Scientist: The target is hypoxanthine phosphoribosyltransferase from Bacteroidota: MNTKTDREIIQVGDLKFIKYIEATVLEDKVQEIADTIREDYHEKYPMFLVVMNGAFIYAADLIRKLDFPCELNFVRIKSYHGIESTGKIDIYMPPNIELKDRHIILVEDIIDTGNTMAAFLPELQKHNPASVRLSSILVKPDAHKHNIITHYPGFIIPNKFVVGYGLDYNGMGRNLKDLYQLYDSKNGDRH

The starting design is a 64-residue minibinder: MTEKEIDKFVIKYYKKIKKIVKKKGIKNITEEQVWKFLYFLIRKDPELSQNYSKIAEKIIEKFQ

Here is the predicted structure of the unmutated complex.
């Protein structure tokens, strides 16, 4: 992780954020993940199933580093507000998507509580895929509430709020090239 | 988890990470590498995951 003495502070909406992981470091990590995935999947014709919206930049960078046949599809997963902890979700995938007997790599931007994956994975298994593994550019183990394994993790980070590289704060910041973490000027710490 | 229990896991996983460092020929392990190696060692145990940062930070201190 970078030291605070080299880190830029920016405003996103009503909050301040400090530079956390630079775009060049993200690029090197994505290449490392791509190399690992190639070793496991170069002969399996995998389908990348990308969870919208936050994972779109990571997924694009990842796919562009692969030199073997693969497919990419998007899924949107919505939970009901006000019925929290019920596990009820709406799943939106392309019509006529063929999941049976496919090797699926789920792509997320961040695994924090794992609530989304805990609810989605059983529904995905009903389609009888050949295999399902999970990649996420960020993982917050301290925030986990479920036994969800990230097979291809990028960075393992503390339980702090981040924006950039597809992650947003109230719709803002997804387009930032670097990752930024929430900044508390009083002592430099944040939730 | 008590601090005594945390310290027990710190010792256990510090030893395991030292073996990985030696096997891979890493001369100066980074904090990022400690975070990643620890994750792969404990990711199947969700109760340990909830103390992840405390364990990782103490392991980092042992390498410094």
């Amino acid at each position: 992780m970078n030291t605070k003495t080299d880190r830029e502070i920016i405003q996103v909406g009503d909050l301040k954020f400090i530079k956390y992981i630079e775009a060049t470091v993200l690029e090197d990590k994505v290449q490392e993940i791509a190399d690992t995935i190639r070793e496991d999947y170069h002969e399996k014709y995998p389908m990348f199933l990308v969870v919208m919206n936050g994972a779109f930049i990571y997924a694009a960078d990842l796919i562009r580093k692969l030199d073997f046949p693969c497919e990419l599809n998007f899924v949107r997963i919505k939970s009901y507000h006000g019925i929290e902890s019920t596990g009820k979700i709406d799943i939106y995938m392309p019509p006529n998507i063929e999941l049976k007997d496919r090797h699926i790599i789920l792509v997320e931007d961040i695994i924090d509580t794992g609530n989304t994956m805990a609810a989605f994975l059983p529904e995905l298994q009903k389609h009888n895929p050949a295999s399902v593994r999970l990649s996420s550019i960020l993982v917050k183990p301290d925030a986990h509430k479920h036994n969800i394994i990230t097979h291809y993790p990028g960075f393992i980070i503390p339980n702090k709020f981040v924006v950039g590289y597809g992650l947003d704060y109230n719709g803002m910041g997804r387009n930032l090239k670097d990752l930024y973490q929430l900044y508390d000027s009083k002592n430099g710490d944040r939730h | 988890m008590t601090e005594k229990e945390i310290d027990k896991f710190v010792i256990k996983y510090y030893k395991k990470i030292k073996k990985i460092v030696k096997k891979k020929g890493i001369k100066n392990i980074t904090e990022e590498q400690v975070w990643k190696f620890l994750y792969f060692l404990i990711r199947k145990d969700p109760e340990l995951s909830q103390n992840y940062s405390k364990i990782a930070e103490k392991i980092i201190e042992k390498f410094q």

Where do they meet?

Colleague: Mostly along the target's stretch from Val139 to Pro158, which is largely loop, with its helical Lys29 and Glu32 nearby. The binder presents its second and third helices and the loop between them. Every structure and outcome here is predicted, and none comes from measurement.

Scientist: The first round changes binder lysine 36 to alanine, in helix 2. The lysine forms a salt bridge with the target's Glu32 but also sits near its Lys29. What happens?

Colleague: Predicted binding is about the same, so the starting design remains the parent, the best so far on which substitutions are made. Alanine only grazes the target's Ile156. Losing an attraction and a repulsion together may roughly cancel out.

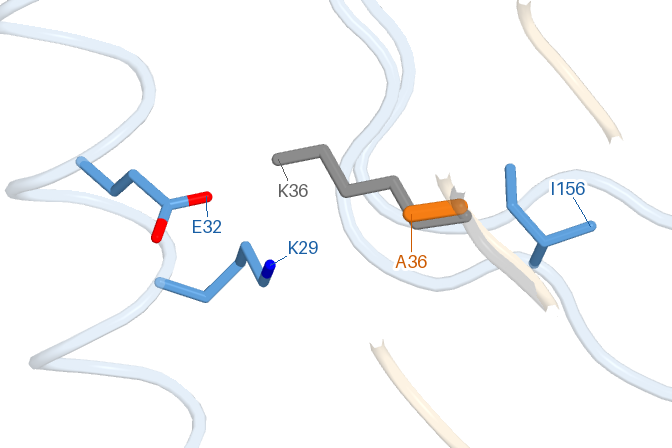
Lysine 36 to alanine, with the old side chain gray, the new one orange, and target Lys29, Glu32 and Ile156 blue. The close-ups each come from a single predicted structure, whose polar contacts are dashed; a bond that most other predictions lack is treated as absent in the text.

Scientist: What about proline 46 to leucine, in the binder's helix 3? The proline just brushes the target's Asn147.

Colleague: That design is far more likely to bind, by the model, and becomes the parent. Leucine lies against the target's His144, Lys145 and His146, and binder Lys44 gains a backbone hydrogen bond to target Asn147. The longer nonpolar side chain probably covers surface that proline cannot reach.

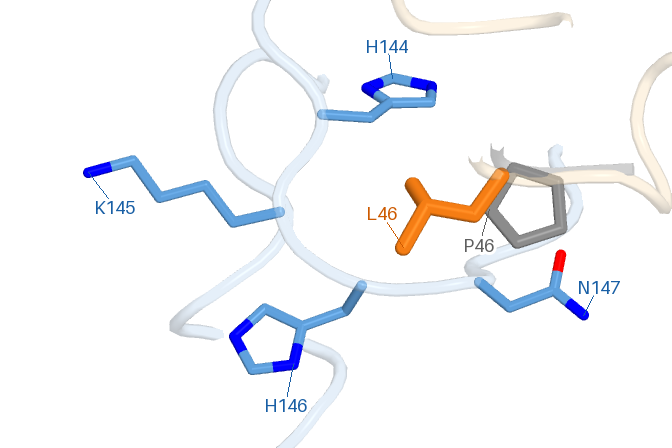
Proline 46 to leucine, beside target His144, Lys145, His146 and Asn147.

Scientist: With Leu46 in place, the next round takes tyrosine 52 to lysine. This helix 3 residue rests on the target's Pro141 and Ile156, and its backbone hydrogen-bonds to target Asp142.

Colleague: The substitution is predicted to weaken binding greatly and is dropped. The model can no longer place the binder reliably. A flexible, charged side chain presumably makes a poor replacement for a ring on that nonpolar patch.

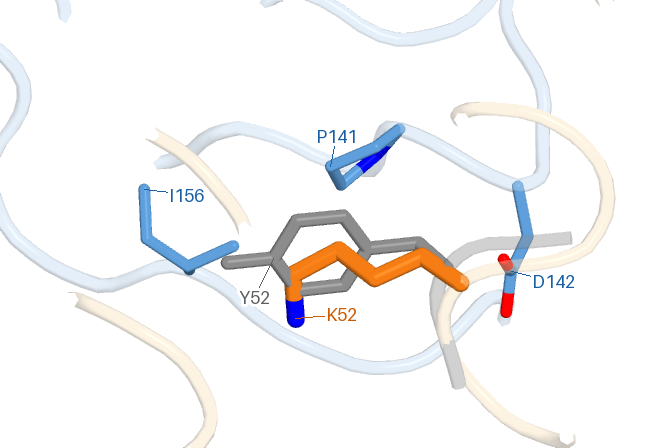
Tyrosine 52 to lysine, with target Pro141, Asp142 and Ile156.

Scientist: And glutamine 50 to alanine, in the same helix? The glutamine hydrogen-bonds to the backbone of target His144.

Colleague: By the model, binding becomes far less likely, so Gln50 stays. Alanine makes only faint contact with the target's Pro141 and Asp142, and the backbone bond to target Asn147 passes from binder Lys44 to Leu46. The likely cost is the bond to His144, which a methyl group cannot make.

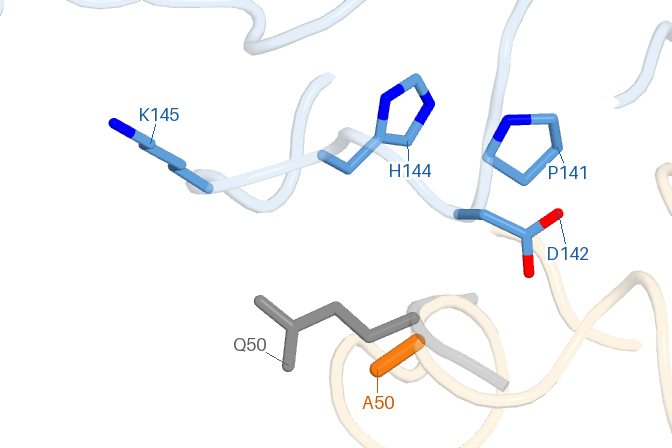
Glutamine 50 to alanine, near target Pro141, Asp142, His144 and Lys145.

Scientist: The binder's own Glu32, in helix 2, forms a salt bridge with target Lys29. How does glutamate 32 to glutamine fare?

Colleague: It is predicted to weaken binding, and the parent stands. Glutamine lies against the target's Phe155, but the salt bridge is gone. Since the two side chains are similar in size, the negative charge seems to be what matters.

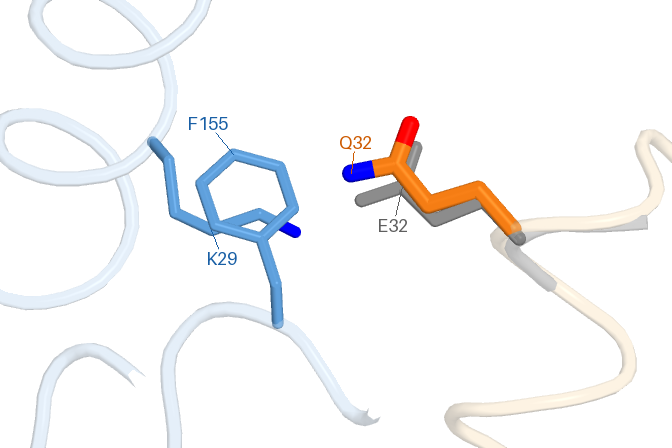
Binder glutamate 32 to glutamine, with target Lys29 and Phe155.

Scientist: Also in helix 2, the binder's Phe40 sits against target Pro153. What does phenylalanine 40 to leucine do?

Colleague: The model makes this variant far less likely to bind, and it is set aside. No dependable bound arrangement emerges. Leucine is hydrophobic too, so the flat ring may matter, as aromatic faces often stack well on proline.

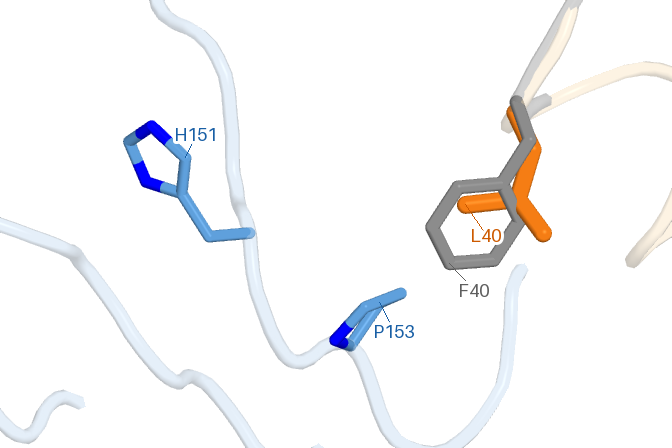
Phenylalanine 40 to leucine, laid onto the parent's pose, with target His151 and Pro153.

Scientist: Suppose that ring on Pro153 is trimmed away, phenylalanine 40 to alanine?

Colleague: Weaker binding than the parent's is predicted, so it is not kept. Alanine has no consistent contact with the target, probably because it is too short to reach.

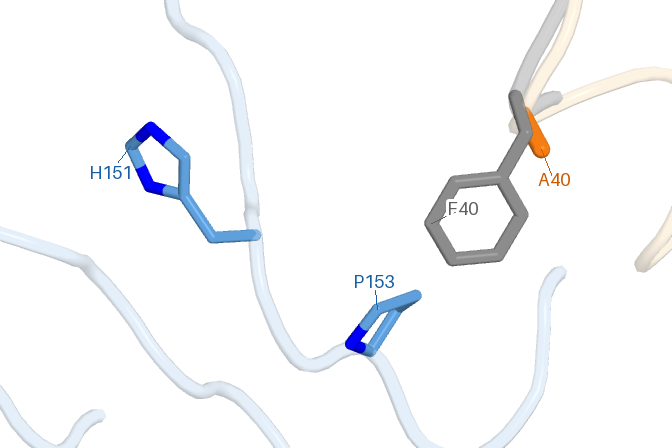
Phenylalanine 40 to alanine, beside target His151 and Pro153.

Scientist: And a polar replacement at the same contact, phenylalanine 40 to glutamine?

Colleague: That is also less likely to bind, by the model, and Phe40 remains. Glutamine finds no lasting partner. All three replacements suggest a preference for the ring, though the contacts don't explain why leucine costs the most.

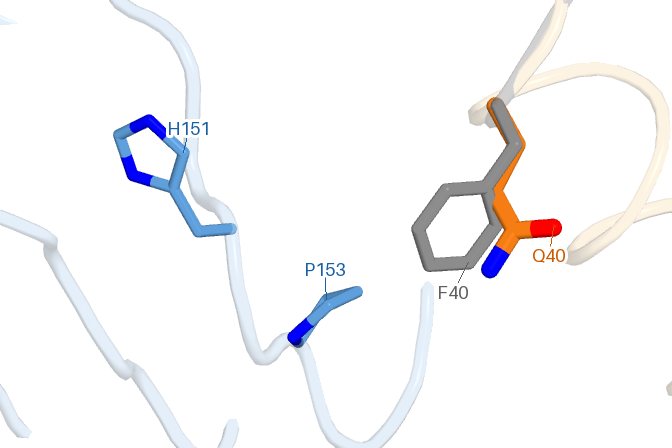
Phenylalanine 40 to glutamine, near target His151 and Pro153.

Scientist: This round changes leucine 46 to lysine, where the binder covers the target's His144, Lys145 and His146. What is the result?

Colleague: A large weakening is predicted, so the parent keeps leucine. Lysine still meets Lys145 and His146 but loses His144, and binder Lys44 loses its backbone bond to target Asn147. A positive charge beside target Lys145 may be unwelcome. Taken with proline, this suggests the position needs both reach and nonpolar character.

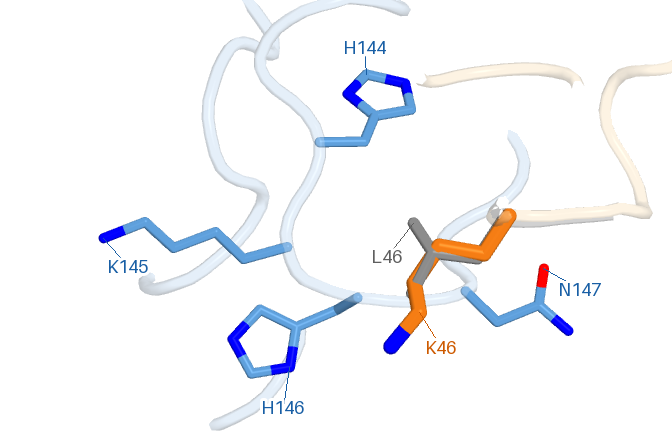
Leucine 46 to lysine, with target His144, Lys145, His146 and Asn147.

Scientist: How about serine 49 to leucine, in the binder's helix 3? Serine touches target Pro141 and shares a backbone-to-backbone hydrogen bond with target Asp142.

Colleague: The design is less likely to bind, by the model, and serine stays. Leucine preserves both interactions, so the contacts offer no explanation. Its bulk may be awkward where the backbones come so close.

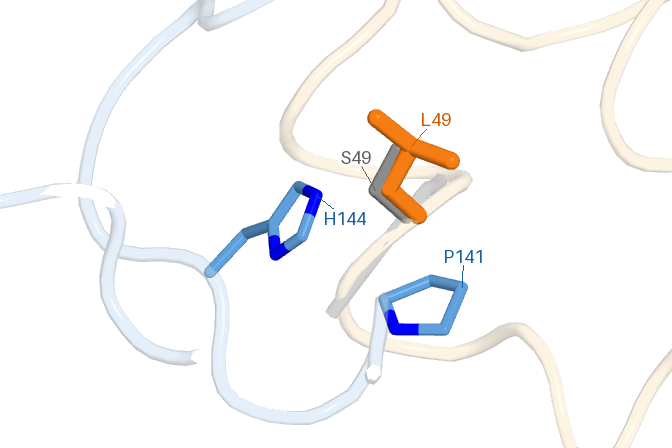
Serine 49 to leucine, beside target Pro141 and His144.

Scientist: Next is tryptophan 35 to alanine, in the binder's helix 2. The tryptophan spreads over the target's Ile156, Ile157 and Pro158.

Colleague: The model finds it about as likely to bind, and the parent is unchanged. Alanine retains just a light touch on Ile156. The contacts don't explain why so little changes, but the tryptophan may contribute less than its footprint suggests.

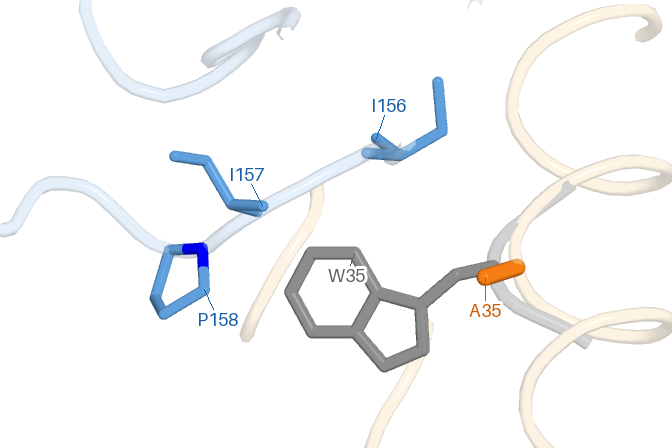
Tryptophan 35 to alanine, with target Ile156, Ile157 and Pro158.

Scientist: What of asparagine 51 to aspartate? This residue in the binder's helix 3 only skims target Asp142.

Colleague: It is predicted to weaken binding and is not carried forward. The contact stays marginal, but it now brings two negative charges near each other, and they may repel even without close packing.

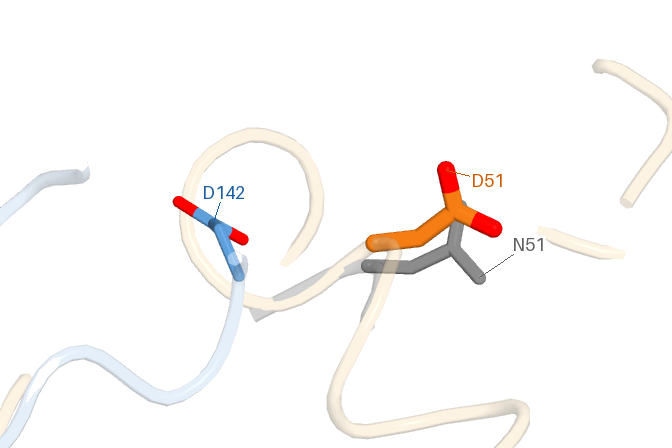
Asparagine 51 to aspartate, near target Asp142.

Scientist: And tyrosine 52 to phenylalanine? The binder's tyrosine has its ring on target Pro141 and Ile156, and its backbone bonded to target Asp142.

Colleague: This substitution is predicted to strengthen binding, so Phe52 joins Leu46 in the new parent. Phenylalanine makes the same contacts, which leaves the gain unexplained by them. Perhaps the hydroxyl is costly to shield from water. A preference for a nonpolar ring would fit the lysine result too.

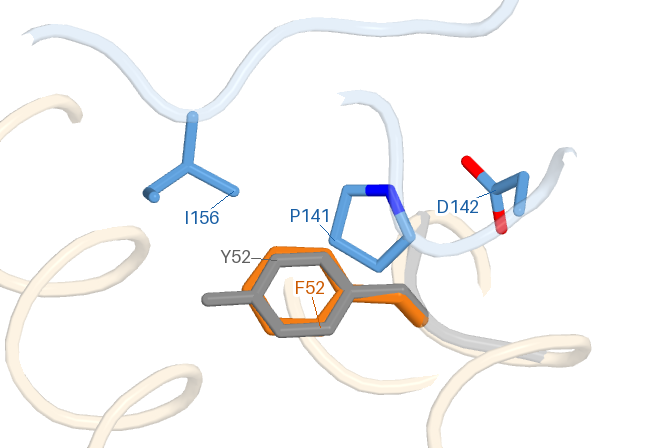
Tyrosine 52 to phenylalanine, with target Pro141, Asp142 and Ile156.

Scientist: On that parent, what does aspartate 45 to lysine do? The aspartate, in the binder's loop, hardly reaches target Asn147.

Colleague: Predicted binding is essentially unchanged, and Asp45 stays. Lysine has the same glancing contact. Tolerance of a charge reversal suggests that this side chain has little role at the interface.

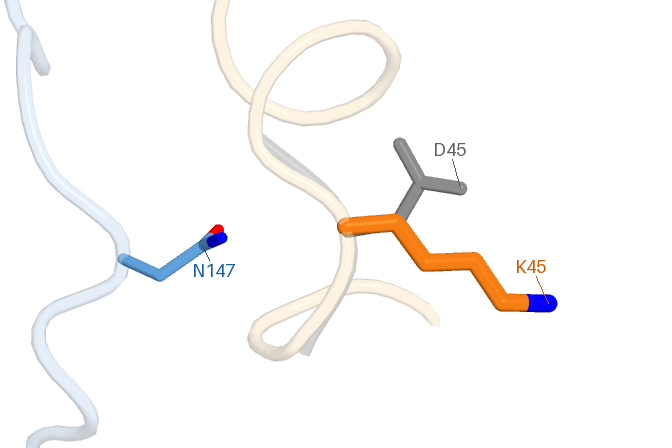
Aspartate 45 to lysine, beside target Asn147.

Scientist: In the same loop, consider arginine 43 to phenylalanine. Arginine lies along target Ile149 and hydrogen-bonds to the backbone of target Thr150.

Colleague: By the model, that is less likely to bind, so arginine is retained. Phenylalanine still meets Ile149, but its side chain cannot make the hydrogen bond. Binder Lys44 also loses both its backbone bond to target Asn147 and its contact with Ile149. Arginine may therefore help seat the loop.

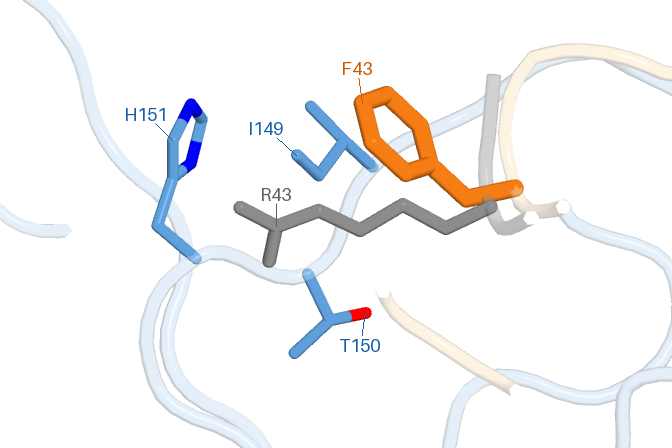
Arginine 43 to phenylalanine, with target Ile149, Thr150 and His151.

Scientist: Which design comes out best overall?

Colleague: The one combining proline 46 to leucine with tyrosine 52 to phenylalanine. By the model, it is far more likely to bind than the starting design, and its interface is predicted with confidence.

Its sequence is: MTEKEIDKFVIKYYKKIKKIVKKKGIKNITEEQVWKFLYFLIRKDLELSQNFSKIAEKIIEKFQ

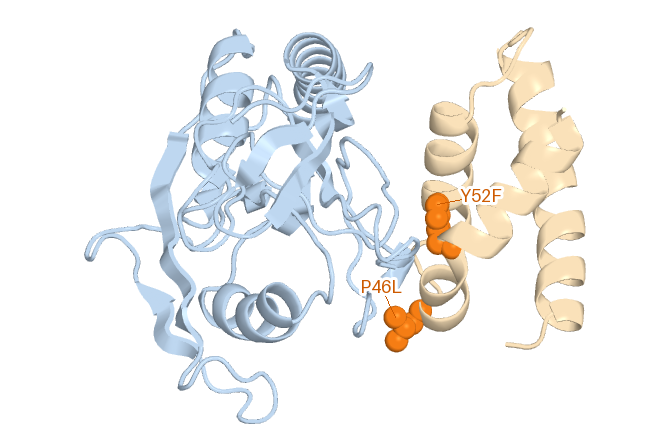
The whole final complex, with the target pale blue, the binder pale orange, and the changed side chains, Leu46 and Phe52, as orange spheres.

Scientist: So what does this target want from a binder?

Colleague: The predictions favor nonpolar side chains of particular shapes at three binder positions: leucine at 46 against target His144 to His146, phenylalanine at 52 on target Pro141 and Ile156, and phenylalanine at 40 on target Pro153. They also favor side chains that hydrogen-bond to the target's backbone, binder Gln50 to His144 and binder Arg43 to Thr150, along with a negative charge at binder position 32 facing target Lys29.

Binder Tyr39 lies across the target's nonpolar patch and binder Ser53 bonds to target Asp142, but neither is varied, so their importance is inferred from structure alone. Binder positions 35, 36 and 45 each tolerate the one substitution tried.

On the binder, the predictions argue against lysine at 46 or 52, a negative charge at 51, leucine's bulk at 49, and giving up the ring at 40, the charge at 32 or the hydrogen bonds at 43 and 50.